Nanobody variants against a Phenylobacterium amino acid transporter

The starting design was a nanobody modelled against an amino acid transporter from Phenylobacterium, with all three CDR loops touching the target. All structures and binding outcomes here are computational estimates, and none has been measured.

Target sequence: MVKSAINADLAATLDLVAAGCAGLRDDWWVFGGAGMALAGAPGLSPPDVDLIVSERDAAQLIALWNAQLETGGASPLFRSKIFAKADIGPLPVEIMAGFEVREPHGWSPVWPSTRQAVERPGGTLFIPTPAEQAQICRRFGRPKDLARLPALEALI

Starting nanobody: QLQLVESGGGLVQAGGSMRLSCAASRNIAESEMGWHRQAPGKQRELVAKIELDVTNYADSVKGRFTISRDNTKNTVYLQMNSLKVEDTAVYYCAAHYGMSIHKYWGQGTQVTVSS

The predicted pose of the binder on its target:
């Protein structure tokens, strides 16, 4: 029996995500706290599940999950061409296409270059490698992103 | 949806102290939590925020107010000391998580500081 650091709410949400994403046409990722937990980082309690998807796959998920588009503005740190939230399980799911982060010289795309599979009861999920997730944490730079670096670097 | 419920407001004399609480319906350990306030005729302004152990305060409250949280109770606190009449406002709990501009707001609690 493999002990998992993934709590029940996260596990249930991820299995529904895997099932819904099985038919997507382009590469997609779970990232953020959920992606780090899938990579094996311990002690995480992510409040949501974050998805990076293509624009056409975002449209598919919005229709499938009756997701609610968020319009107007950007945060100081993040923006997306498409951002939607879905309530398919215990945790909210964030769907992002055209996702960008604010860096010192402007807005930069966040589209992972690595992709590894993680098998769960609900199906296959994809995450960036631990090394790329650490790189993304450095680009984001929030207190919680920086706090996760030691655990991610230990998995490299 | 995340729900936030404020409590602890009321009437207090200038120079007094008051503690506000905000109970969250979900785990807030990795959320940015904050307190905002809105005085009559003014725009809502940030008072304090906390993410993990990193705090930030408006200049007008530094040294008098302290934000804290208890993740086992999913509750955020605002300890307000040395209260002034200008601290009179409706105080709102706010939460932010994920990669959006969307914040979750409580309904607010009135704090009235009398001279």
């Amino acid at each position: 029996m493999v002990k998992s650091a993934i709590n029940a709410d996260l596990a249930a949400t991820l299995d529904l995500v895997a099932a819904g994403c099985a038919g997507l046409r382009d590469d997609w990722w779970v990232f953020g706290g959920a992606g780090m937990a899938l990579a094996g980082a311990p002690g995480l309690s992510p409040p949501d599940v974050d998805l990076i998807v293509s624009e056409r796959d975002a449209a598919q998920l919005i229709a499938l999950w009756n997701a609610q588009l968020e319009t107007g503005g950007a945060s100081p740190l993040f923006r997306s061409k498409i951002f939607a939230k879905a309530d398919i399980g215990p945790l909210p799911v964030e769907i992002m296409a055209g996702f960008e982060v604010r860096e010192p010289h402007g807005w930069s795309p966040v589209w992972p270059s690595t992709r590894q599979a993680v098998e769960r009861p609900g199906g296959t999920l994809f995450i960036p490698t631990p090394a790329e997730q650490a790189q993304i944490c450095r680009r984001f730079g929030r207190p919680k992103d920086l706090a996760r670096l030691p655990a991610l670097e230990a998995l490299i | 949806q995340l729900q936030l419920v404020e409590s602890g407001g009321g009437l207090v004399q200038a120079g007094g102290s008051m503690r506000l609480s905000c109970a969250a319906s979900r785990n807030i350990a990795e959320s940015e939590m904050g307190w905002h306030r809105q005085a009559p005729g003014k725009q809502r302004e940030l008072v304090a925020k906390i993410e993990l152990d990193v705090t930030n305060y408006a200049d007008s409250v530094k040294g008098r107010f302290t934000i804290s949280r208890d993740n086992t109770k999913n509750t955020v606190y605002l300890q307000m000391n040395s209260l002034k009449v200008e601290d009179t406002a409706v105080y709102y709990c706010a939460a932010h998580y994920g990669m959006s501009i969307h914040k979750y707001w409580g309904q607010g609690t009135q704090v009235t500081v009398s001279s």

Residues are numbered sequentially along each chain, without an antibody numbering scheme. In CDR3, Met99 lay among the target's Phe31, Asp50, Phe78, Met96, Phe99 and Phe140, a largely hydrophobic pocket, while the neighbouring Ser100 hydrogen-bonded to target Glu70. CDR2 rested Glu51, Leu52 and Val54 against the target helix carrying Pro143 and Lys144. From CDR1, Glu30 reached target Ser45 and formed a salt bridge with Arg148.

1. V54P and S100D together had a strongly negative predicted effect relative to the starting design, the first parent. Val54 had rested on target Pro143, and Ser100 had bonded to target Glu70 while touching Phe83. The variant could not be placed reliably. Aspartate might repel Glu70, and proline might distort CDR2, but the pair did not separate these possibilities.

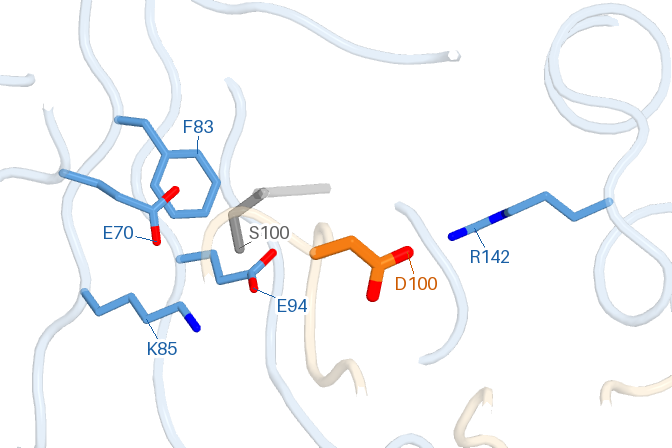
S100D is laid onto the parent's pose near target Glu70 and Phe83, with the old side chain gray, the new one orange and target residues blue. Only one of the repeated predictions is pictured each time, with dashes for its possible hydrogen bonds; the text goes by what most predictions agree on, which may be fewer bonds.

2. For N27Y with Y104L, the predicted effect was neutral, and the parent was retained. In CDR1, Asn27 had only grazed target Ser45 and Pro47, and tyrosine merely brushed Ser45. In CDR3, leucine gave up Tyr104's faint contact with target Lys85. Both positions appeared peripheral.

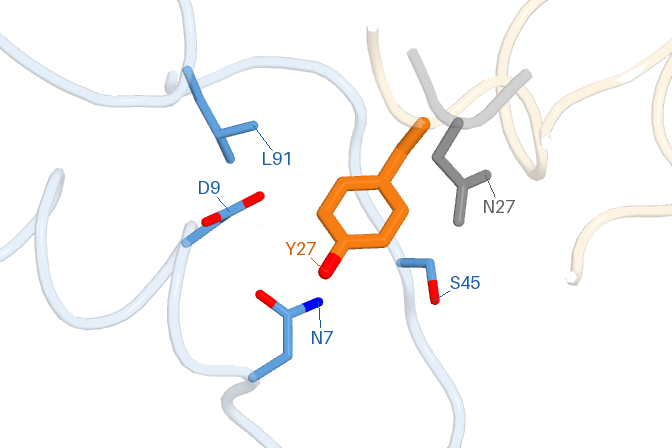
N27Y is shown with target Asn7, Asp9, Ser45 and Leu91.

3. M99P produced a large negative predicted effect. Methionine had occupied the hydrophobic pocket and made a backbone hydrogen bond to target Glu94, whereas the proline variant had no dependable binding pose. Proline's short ring and restricted backbone probably suited this position poorly.

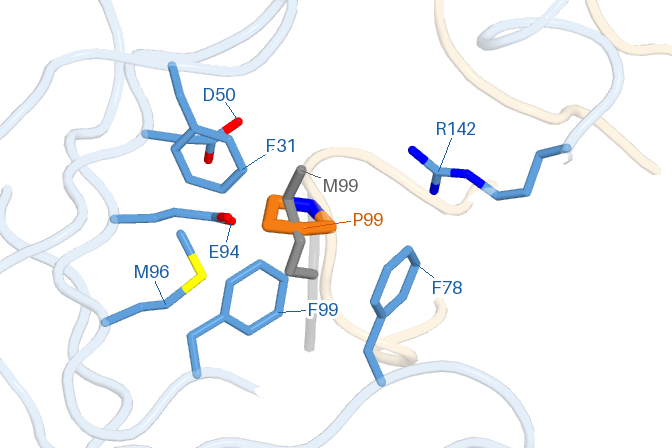
M99P appears among target Phe31, Phe78, Glu94, Met96, Phe99 and Phe140.

4. The predicted effect of S100P was strongly negative. No convincing placement emerged, so there were no new contacts to inspect. Proline lacks the hydroxyl that let serine bond to target Glu70, and it may also have bent CDR3 beside the pocket. Here, changing position 100 alone was enough to upset the modelled complex.

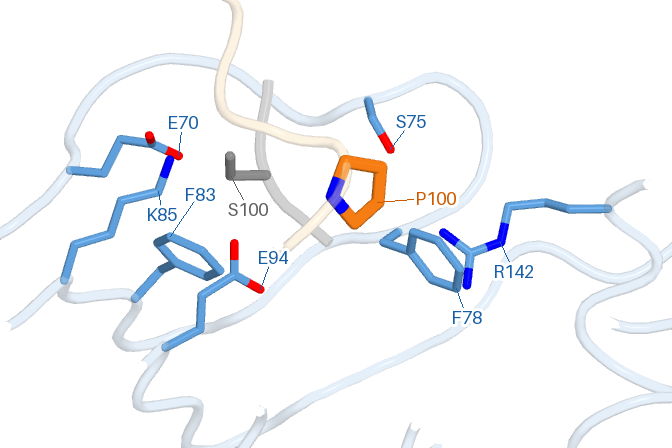
S100P is overlaid on the parent's pose beside target Glu70, Phe83 and Glu94.

5. Combining E51D with M99F had a positive predicted effect, and this variant became the parent. Asp51 kept the contact with target Pro143 and added packing and a salt bridge with Lys144. The binder's Phe99 touched the same pocket residues as methionine, plus target Gly32, though without the backbone bond to Glu94. An aromatic ring plausibly suits a phenylalanine-lined pocket, and the shorter acid may meet the lysine more neatly. Either mutation, or both, could have supplied the gain.

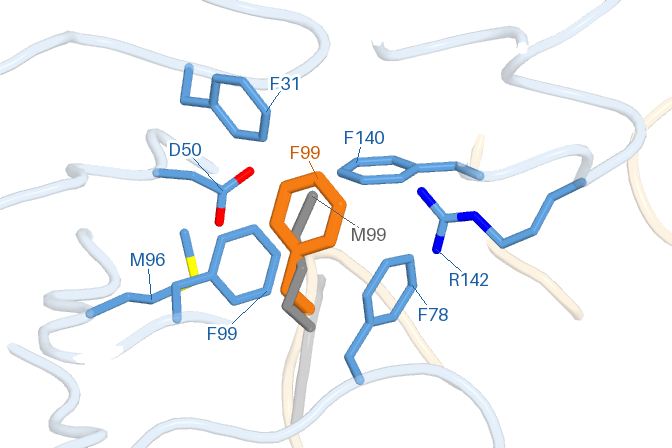
M99F is shown with target Phe31, Phe78, Met96, Phe99 and Phe140.

6. With F99P, the predicted effect was negative. Proline still reached the pocket but lost target Gly32 and Met96. Elsewhere, binder Tyr97 and Ser100 gained contacts, while His102 and Tyr104 lost hydrogen bonds to target Thr71 and Lys85. These adjustments apparently could not make up for a less filled pocket. This variant differed from that of trial 3 only by carrying Asp51, so its ability to hold a pose hinted that the aspartate helped.

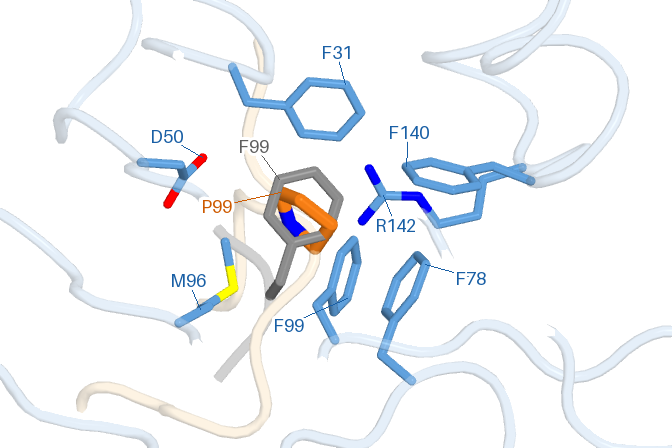
F99P is drawn among target Phe31, Asp50, Phe78, Met96, Phe99 and Phe140.

7. L52V gave a positive predicted effect and was carried forward. Leucine had lain against target Pro143 and Lys144, and valine kept both while adding Ala147. Binder Ile101 also gained a backbone bond to target Glu70 and contact with Gly72, although binder Phe99 no longer touched target Gly32. The more compact side chain may have let CDR2 settle closer to the helix.

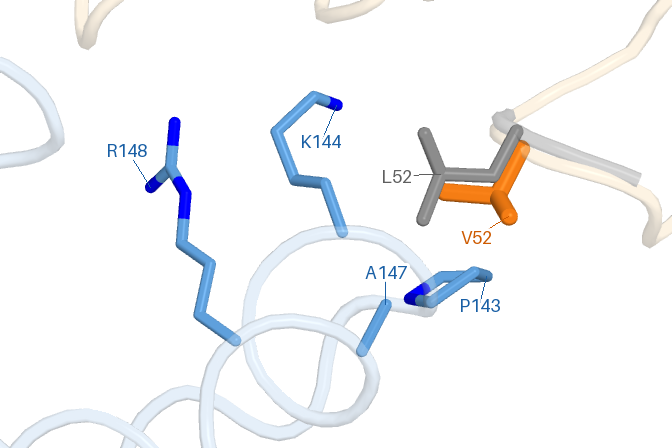
L52V is shown beside target Pro143, Lys144, Ala147 and Arg148.

8. The predicted effect of S31Y was positive, making this variant the parent. Serine in CDR1 had scarcely reached target Lys144, whereas tyrosine lay against Pro47. Binder Glu30 also picked up that proline, and Asp51 gained a hydrogen bond to the backbone of target Lys144. Aromatic rings often stack well on proline, which probably contributed here.

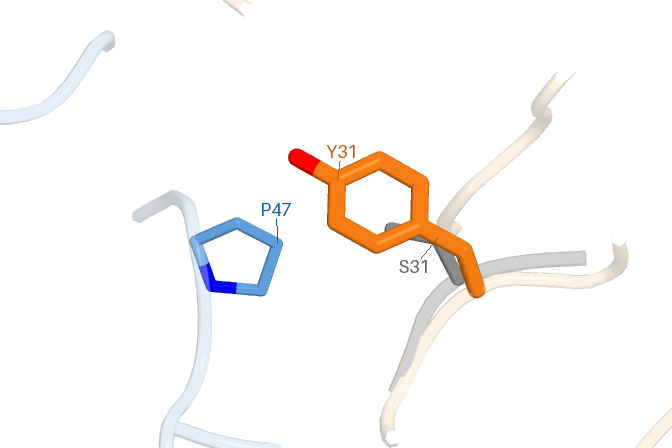
S31Y is shown next to target Pro47.

9. Y97F and Y104Q jointly had a negative predicted effect. Phe97 preserved the packing against target Pro47 and Asp48 but lacked the hydroxyl for tyrosine's bond to Arg148. Gln104 lost the parent's hydrogen bond to target Lys85, and binder Glu30, Asp51 and Ile101 each shed a contact. The missing hydrogen bonds offered a reasonable explanation, though this trial alone could not divide the cost between the mutations.

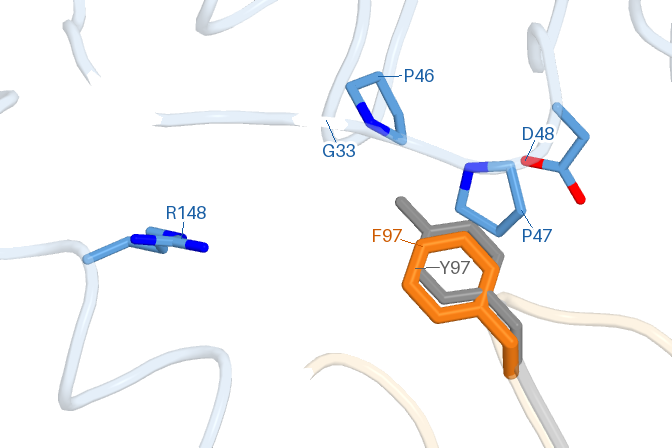
Y97F appears with target Pro46, Pro47, Asp48 and Arg148.

10. D51L had a strongly negative predicted effect. Aspartate had engaged target Lys144 through both a salt bridge and a hydrogen bond to its backbone. A leucine side chain can make neither, and the variant had no trustworthy pose. This suggested that the charge pair helped anchor CDR2.

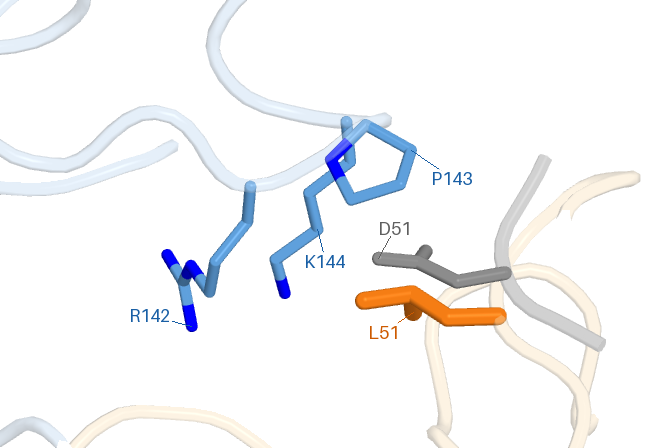
D51L is drawn beside target Arg142, Pro143 and Lys144.

11. H102N was neutral in its predicted effect, so histidine stayed. Asparagine maintained the packing against target Glu70 and added a hydrogen bond to it, while binder Tyr104 lost its bond to target Lys85. An exposed hydrogen bond competes with water, which may be why the new one brought no net benefit.

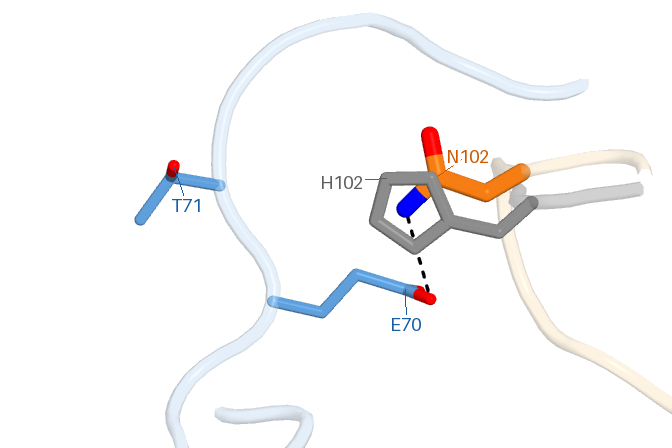
H102N is shown with target Glu70 and Thr71.

12. I101H had essentially no predicted effect and was not kept. Isoleucine had lain along target Glu70, Gly72, Gly73 and Ala74, with a backbone bond to Glu70. Histidine instead bonded to the backbones of Gly72 and Gly73 and touched Gly73 and Ser75. This glycine-rich target loop seemed to accept either nonpolar packing or polar contacts.

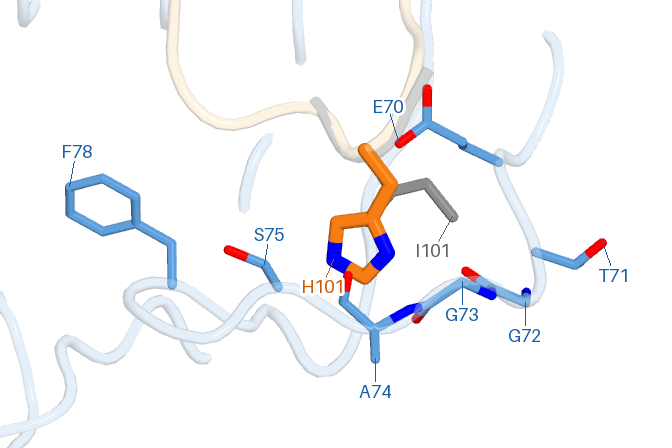
I101H appears alongside target Glu70 through Ser75 and Phe78.

13. For F99V, the predicted effect was negative. Valine retained target Phe78, Met96, Phe99 and Phe140 but fell short of Phe31 and Asp50. Contacts shifted elsewhere too, with some gained and the salt bridge from binder Asp51 to target Lys144 among those lost. As with proline, a small hydrophobic side chain probably left too much of the pocket empty.

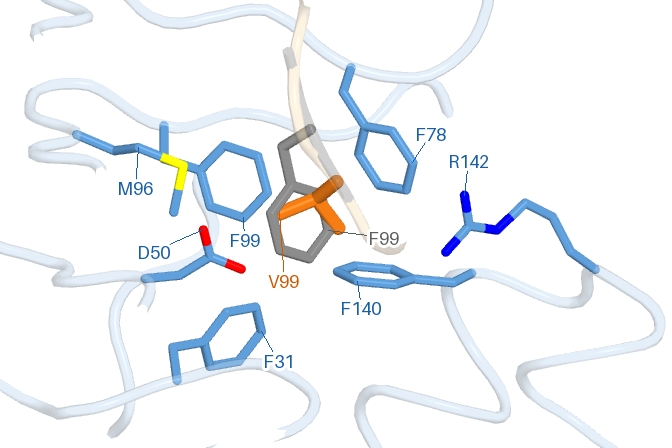
F99V is shown among target Phe31, Asp50, Phe78, Met96, Phe99 and Phe140.

14. The predicted effect of E30M was neutral, leaving the parent unchanged. Glutamate's salt bridge with target Arg148 and hydrogen bond to the Ser45 backbone disappeared, while methionine spread along Leu44, Ser45, Pro46 and Pro47. The broader packing may have offset the polar losses.

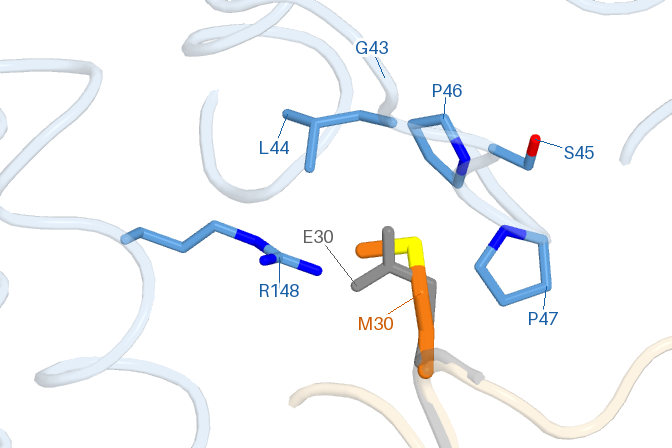
E30M is drawn with target Leu44, Ser45, Pro46, Pro47 and Arg148.

15. Y104D made no appreciable predicted difference, and tyrosine was retained. Aspartate lost the hydrogen bond to target Lys85 and formed no lasting contact despite its complementary charge. Binder Glu30 and Asp51 shed the same contacts as in trial 9. Tolerance of these losses pointed toward Y97F as the costlier mutation in that trial, although it was never tested alone.

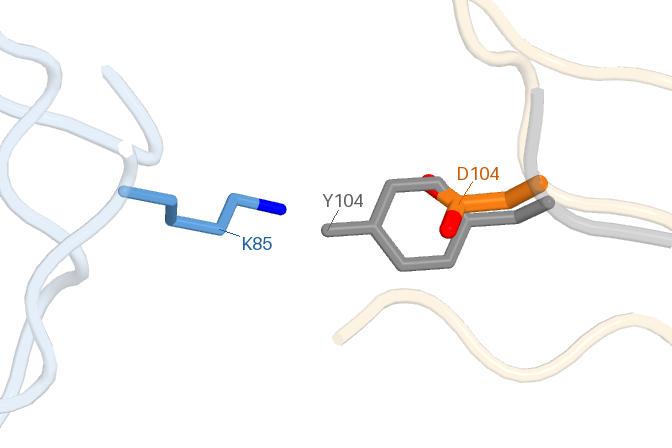
Y104D is shown with target Lys85.

The best design was the variant from trial 8, carrying S31Y, E51D, L52V and M99F. Its predicted binding was far better than that of the starting design, and its interface was modelled with moderate confidence.

Final nanobody: QLQLVESGGGLVQAGGSMRLSCAASRNIAEYEMGWHRQAPGKQRELVAKIDVDVTNYADSVKGRFTISRDNTKNTVYLQMNSLKVEDTAVYYCAAHYGFSIHKYWGQGTQVTVSS

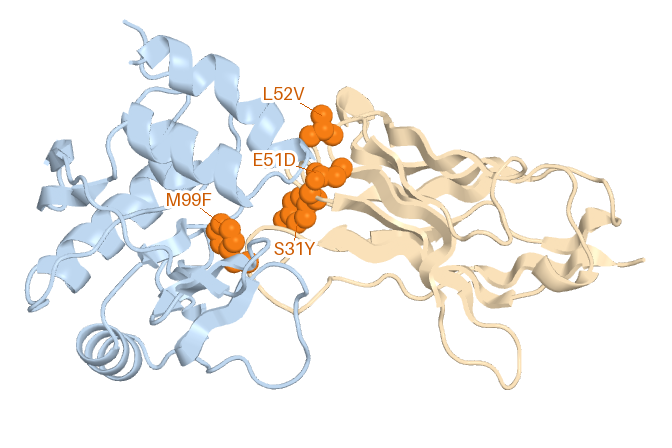
The final complex is shown with the target pale blue, the binder pale orange and the side chains changed by S31Y, E51D, L52V and M99F as orange spheres.

For this target, the predictions favor a large hydrophobic side chain at binder position 99, such as phenylalanine, to fill the aromatic pocket, and aspartate at 51 to pair with target Lys144. Around these, they favor a compact valine at 52 against the helix, tyrosine at 31 on target Pro47, serine at 100 beside target Glu70 and, less certainly, tyrosine at 97 to reach target Arg148. Binder positions 27, 30, 101, 102 and 104 tolerated the replacements tried. The predictions argue against proline at 99 or 100, a small side chain at 99, a nonpolar one such as leucine at 51, and the combination of Pro54 with Asp100.